Q: The target is small ribosomal subunit protein eS17 from Staphylothermus marinus: MGKVRTKIVKRTARELLEKYPNLFTRDFEHNKKVVSKLIETKSKKLRNQIAGYITHLVGIKLKRQIQA

The starting minibinder is: PSQEDAERELRRAFRRIFNEAKRKKEDVSLLMKKIIQALQYVVRKYRRFAEFVLRLAHRLFTRMLPKVKHPSEKEKEAALDYLEYVIEQLRKAQ

Here is the predicted structure of the unmutated complex.
Amino acid sequence: MGKVRTKIVKRTARELLEKYPNLFTRDFEHNKKVVSKLIETKSKKLRNQIAGYITHLVGIKLKRQIQA
Amino acid sequence: PSQEDAERELRRAFRRIFNEAKRKKEDVSLLMKKIIQALQYVVRKYRRFAEFVLRLAHRLFTRMLPKVKHPSEKEKEAALDYLEYVIEQLRKAQ
Repeated sequence: MGKVRTKIVKRTARELLEKYPNLFTRDFEHNKKVVSKLIETKSKKLRNQIAGYITHLVGIKLKRQIQA
Repeated sequence: PSQEDAERELRRAFRRIFNEAKRKKEDVSLLMKKIIQALQYVVRKYRRFAEFVLRLAHRLFTRMLPKVKHPSEKEKEAALDYLEYVIEQLRKAQ
């Protein structure tokens, strides 16, 4: 159960970031707002988890751009 | 450099970007990349008029975005949220 939810969160986050690479930021509260508009799930916990993982992925992306 | 020059340059840039997005049916992410790049450029070039440029950018964006048909309404709402976030960050940097 925990691994399945984590896998869904990570996959959904990657799909959102791939589709909308320029709508997300390092700011979790902003990302949470954007996810809530793009995803129609009733689960606030799931949306928050997705937004948190997107925030993490954006941080990794920006580190790679600075190092490049 | 005058406020009128900043206004003209921002209007021209946004008009060009939105016209291309409509013609090529560009995804909302690419549209926003171009919009933010243009906004940052004009704000930097006309720092003395930054607040005017930021307010104008919000007004132009809210008027022009509805004319682009292919993005969903949810995508347009997300794009506006992103623009407002960037405007606030640029305002804080002044």

A: Every structure and outcome here comes from computational prediction, not from measurement.

Q: Suppose the binder carries Ser29His/Lys33Asn/Tyr82His. Does it become a poorer binder?

A: Yes, it is predicted to be far poorer. In the starting binder, Ser29 and Lys33 on helix 2 and Tyr82 on helix 4 all meet the target's loop residue Asn22, with Ser29 supplying hydrogen bonds. The variant has no reliable bound arrangement, so the loss cannot be traced to one substitution.

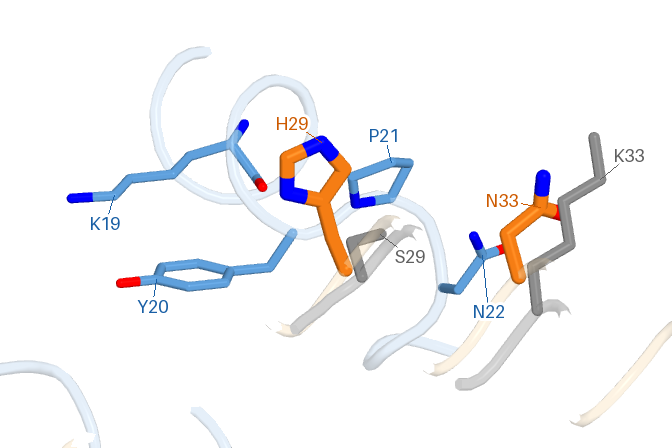
Ser29His/Lys33Asn beside target Lys19 to Asn22, with old side chains gray, new ones orange and target residues blue. Here and below, any dashes link polar atoms that lie close in one sampled model; the text follows the consensus of the predictions, so the two can differ.

Q: Assume Ser29Leu/Met32Asp/Lys74Asn is introduced instead. Is binding predicted to drop?

A: Yes, it is. Leu29 rests against target Tyr20 and Leu23 but loses serine's hydrogen bonds. Asp32 leaves target Leu23 to bond with Asn22, and Asn74 trades a salt bridge with target Glu40 for a bond to the Lys37 backbone. Binder Val28 and Ala78 also lose their contacts, so the new polar bonds probably fail to repay what is lost.

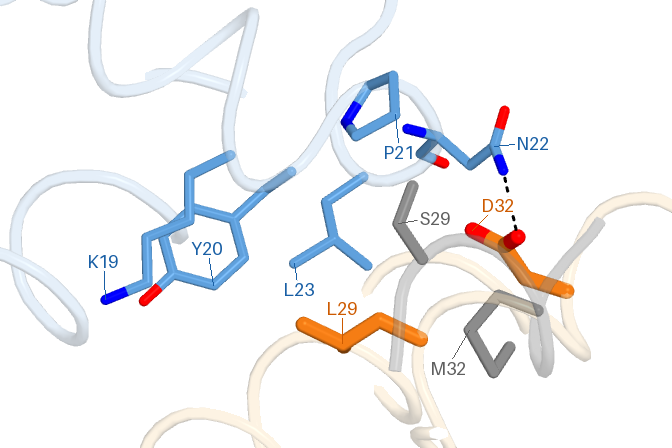
Ser29Leu/Met32Asp beside target Lys19 to Leu23.

Q: What consequence does Ser29Met/Lys33Thr/Glu75Trp have?

A: Predicted binding becomes much weaker, with no trustworthy placement on the target. Glu75, on binder helix 4, originally hydrogen-bonds to target Tyr20. Bulky replacements there and at position 29 may crowd that loop while removing its polar partners.

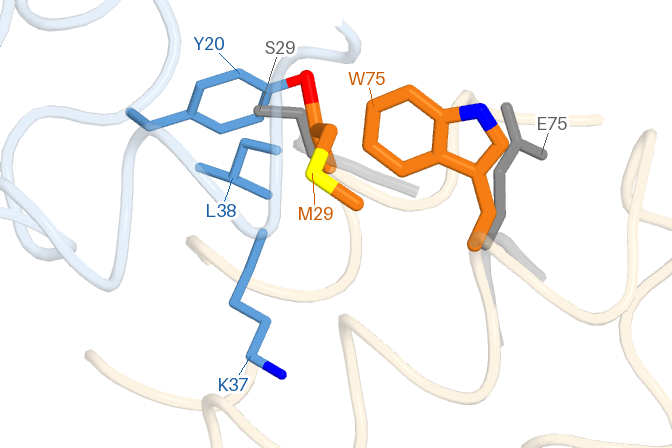
Ser29Met/Glu75Trp with target Tyr20, Lys37 and Leu38, the old binder overlaid on the new pose.

Q: Does Ser29Thr/Lys74His make a better or a worse binder?

A: Neither; it is predicted to stay comparable. Thr29 keeps the backbone hydrogen bond to target Asn22 and adds one to the Lys19 backbone. His74 replaces the salt bridge with hydrogen bonds to target Glu40 and the Lys37 backbone, while binder Tyr82 gains one to the target's Asn22 backbone. These exchanges seem to balance, and the starting design remains the running best.

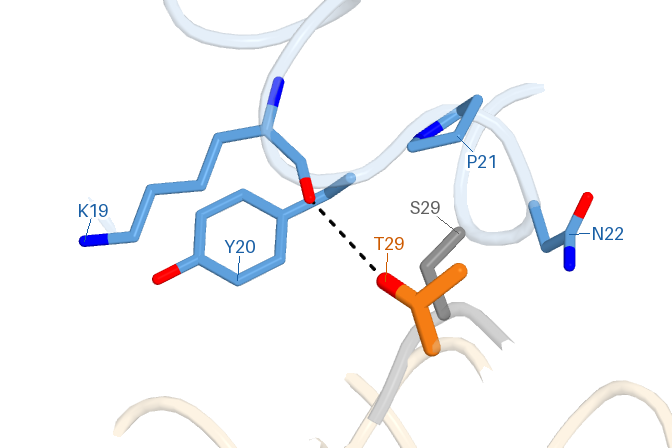
Ser29Thr beside target Lys19 to Asn22.

Q: Would Glu75Ile/Asp81Pro hurt the binder's grip?

A: Yes, the predicted grip weakens greatly, and the complex becomes uncertain. Isoleucine cannot make glutamate's hydrogen bond to target Tyr20. Proline removes the charge that pairs with target Lys37 and may distort binder helix 4, though neither effect is isolated.

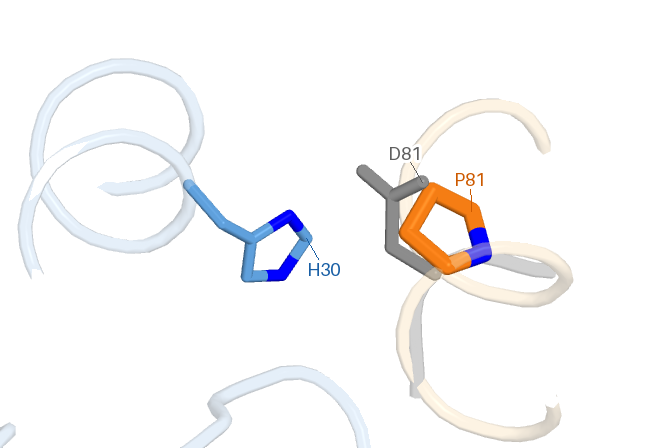
Asp81Pro with target His30, the old binder overlaid on the new pose.

Q: Is Lys33Ser/Lys74Ile/Tyr82Leu worse at binding than the running best?

A: Yes, far worse in the prediction, with no dependable binding mode. The original side chains reach across the site: Lys33 to target Asn22, Lys74 to Glu40, and Tyr82 to Asn22, Leu23, Thr25 and His30. Disturbing them together may remove too much support.

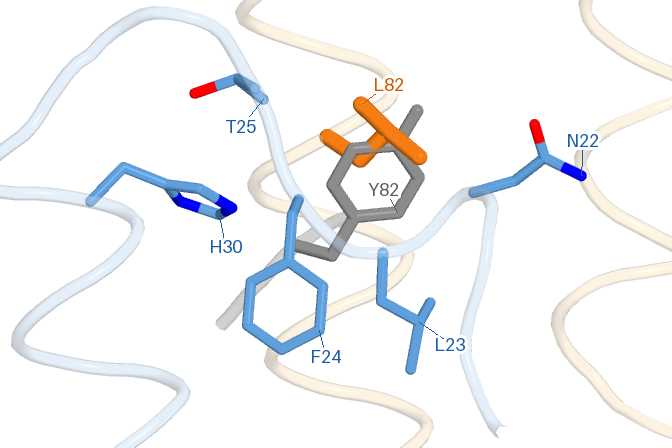
Tyr82Leu with target Asn22 to Thr25 and His30.

Q: Suppose Leu30Gln/Glu77Gln is present. Is the binder poorer?

A: No, it is predicted to be better, and this becomes the running best. Binder position 30 only grazes target Asn22 with either side chain, and position 77 still lies against target Lys37. The contacts do not explain the gain.

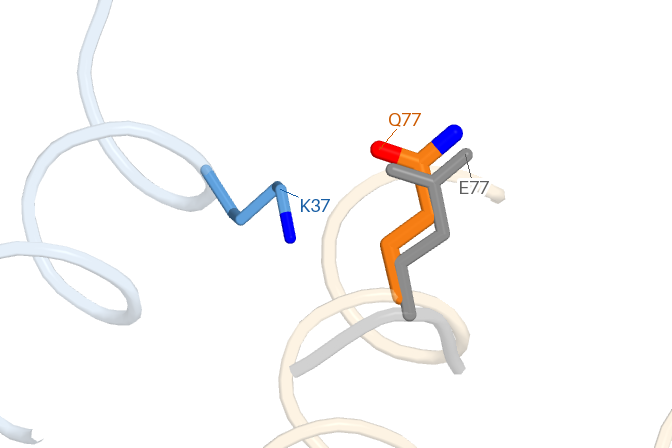
Glu77Gln beside target Lys37.

Q: Assume Arg55Lys/His58Tyr/Gln77Glu is added. Is binding predicted to drop?

A: Yes, it drops, so the variant is set aside. Positions 55 and 58, on binder helix 3, have no lasting contact with the target before or after. Position 77 stays against target Lys37, and binder Lys33 regains contact with target Asn22, leaving no evident cause.

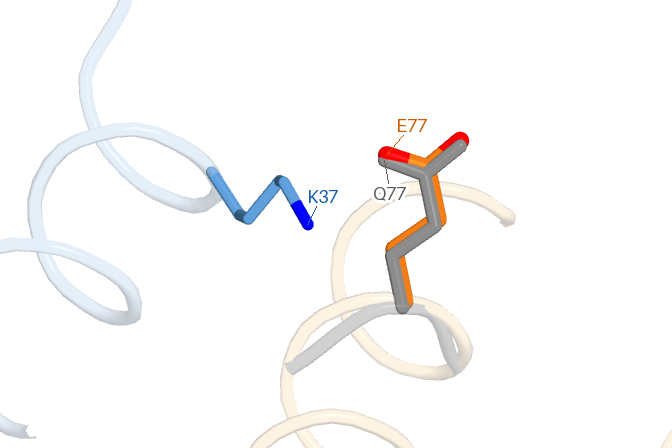
Gln77Glu beside target Lys37.

Q: What does Gln40Arg/Gln77Glu/Tyr82Leu do to binding?

A: Predicted binding becomes stronger, and all three are carried forward. Leu82 keeps tyrosine's contacts with target Leu23 and His30 but gives up Asn22 and Thr25, while binder Lys33 again meets Asn22. Glu77 stays on target Lys37, and position 40 remains outside the interface. A compact hydrophobic residue may suit position 82, but Tyr82Leu and Gln77Glu each also appear in a losing variant, so their company seems to matter.

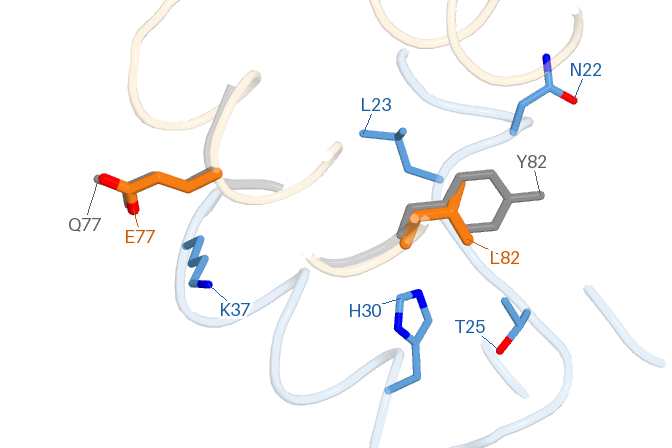
Tyr82Leu/Gln77Glu with target Asn22, Leu23, Thr25, His30 and Lys37.

Q: Is the binder better or worse with Ser29Val/Glu75Tyr/Leu82Gln?

A: Much worse, by prediction, and its placement is unresolved. Valine lacks serine's hydroxyl for bonding to target Asn22, tyrosine adds bulk where Glu75 meets target Tyr20, and glutamine makes a partner of target Leu23 polar. Any of these could contribute.

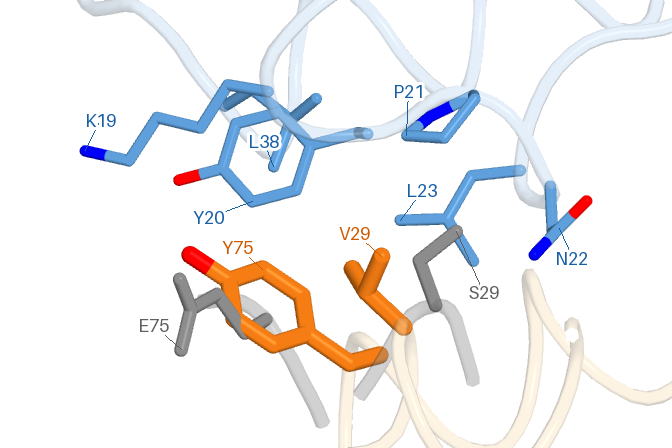
Ser29Val/Glu75Tyr with target Lys19 to Leu23 and Leu38.

Q: Would Arg48Lys/Met64Lys loosen the grip?

A: No, binding is expected to hold steady, and the running best is unchanged. Binder position 48 lies in a loop and 64 in helix 3. Neither engages the target consistently before or after, which fits the neutral result.

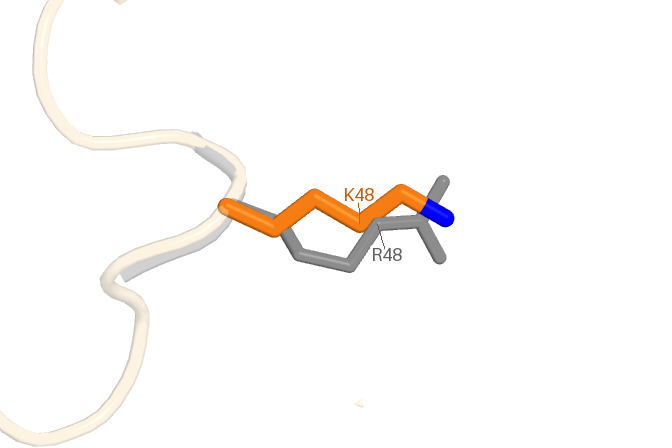
Arg48Lys, with no target residue near enough to draw.

Q: Is Val28Tyr/Leu82Tyr/Tyr85His worse than the running best?

A: Yes, it is predicted to be far worse, with no convincing complex. In the running best, Val28 sits against target Tyr20, Leu82 against Leu23 and His30, and Tyr85 across Thr25, Asp27 and His30. The new tyrosines may fit less well, and histidine may cover less surface, but their shares cannot be separated.

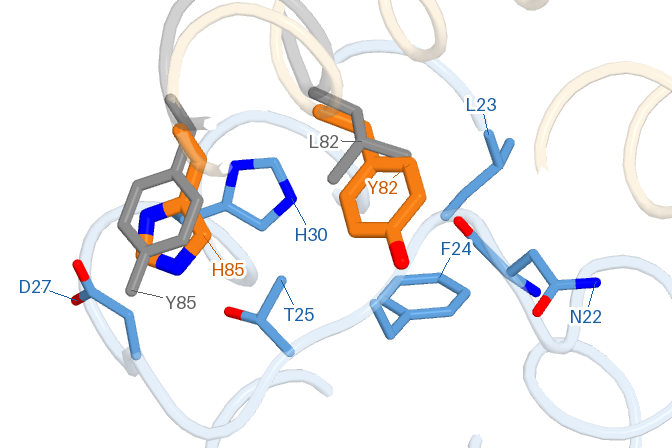
Leu82Tyr/Tyr85His with target Asn22 to Thr25, Asp27 and His30.

Q: Suppose the binder has Gln30Leu/Arg55Lys/Pro66Lys. Does it become poorer?

A: No, slightly better in the prediction, making this the running best. Position 30 still only brushes target Asn22, and 55 and 66 stay out of the interface. Replacing proline might steady binder helix 3, but the contacts offer no explanation.

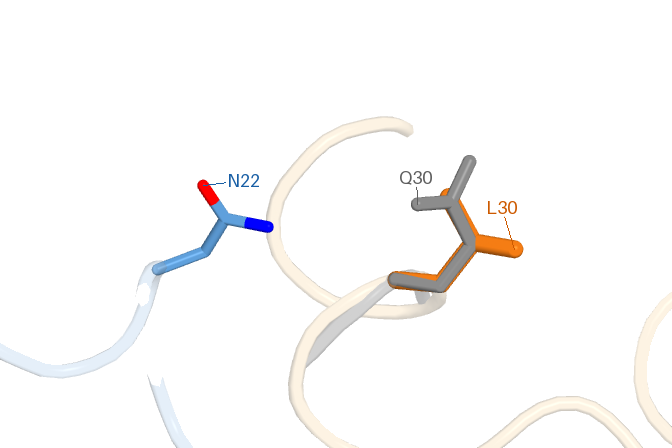
Gln30Leu beside target Asn22.

Q: Assume Arg40Gln/Lys66Pro/Leu82Tyr is introduced. Is binding predicted to drop?

A: Yes, sharply, so it is not kept. Tyr82 reaches target Asn22 and Thr25 again, and binder Asp81 gains packing against target Lys33 and Lys37 and a salt bridge to the former. Binder Glu77 loses target Lys37, while positions 40 and 66 still make no stable contact. Added contacts evidently need not help, and the cause may lie partly within the binder's fold.

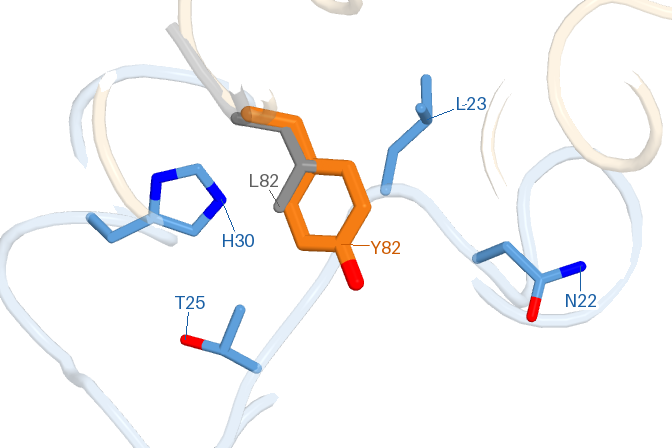
Leu82Tyr with target Asn22, Leu23, Thr25 and His30.

Q: What consequence does Arg48Lys/Asp81Val have?

A: Modelled binding becomes stronger, and both are kept. Val81 gives up aspartate's salt bridge to target Lys37 and nestles against target Lys33, Val34 and Lys37, while binder Glu77 takes over the bridge. Valine plausibly suits Val34 and the nonpolar stems of those lysines. Lys48 makes no regular contact and also appears in a neutral variant, so Val81 is the likelier cause, though it is not tested alone.

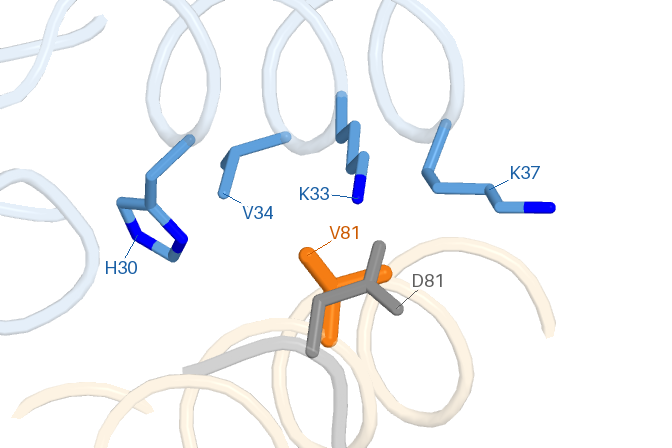
Asp81Val with target His30, Lys33, Val34 and Lys37.

Q: Which design is best overall?

A: That last variant, predicted to bind far better than the start, with a confidently modelled interface. It carries Gln40Arg/Arg48Lys/Arg55Lys/Pro66Lys/Asp81Val/Tyr82Leu: PSQEDAERELRRAFRRIFNEAKRKKEDVSLLMKKIIQALRYVVRKYRKFAEFVLKLAHRLFTRMLKKVKHPSEKEKEAALVLLEYVIEQLRKAQ

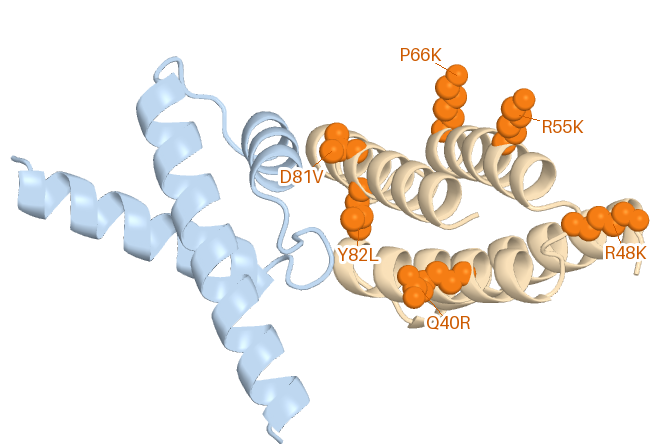
The final complex, with the target pale blue, the binder pale orange and side chains that differ from the start as orange spheres.

Q: What does this target want from a binder?

A: At the target's Tyr20 to Leu23 loop, the predictions favor a small hydroxyl side chain at binder position 29, serine or threonine, flanked by hydrophobic Val28 and Met32. Binder Lys33 leans on target Asn22, and Glu75 hydrogen-bonds to target Tyr20.

Along binder helix 4, they favor compact nonpolar Ala78, Val81 and Leu82 against target Leu38, Val34 and Leu23, with aromatic Tyr85 by target His30. Binder Lys74 and Glu77 pair with the opposite charges of target Glu40 and Lys37, although histidine appears tolerated at 74.

They disfavor variants with bulky or nonpolar residues at 29 or 75, aspartate at 32, histidine or glutamine at 82, or proline within a helix. Since every variant combines substitutions, these preferences are inferences, and positions outside the interface may matter too.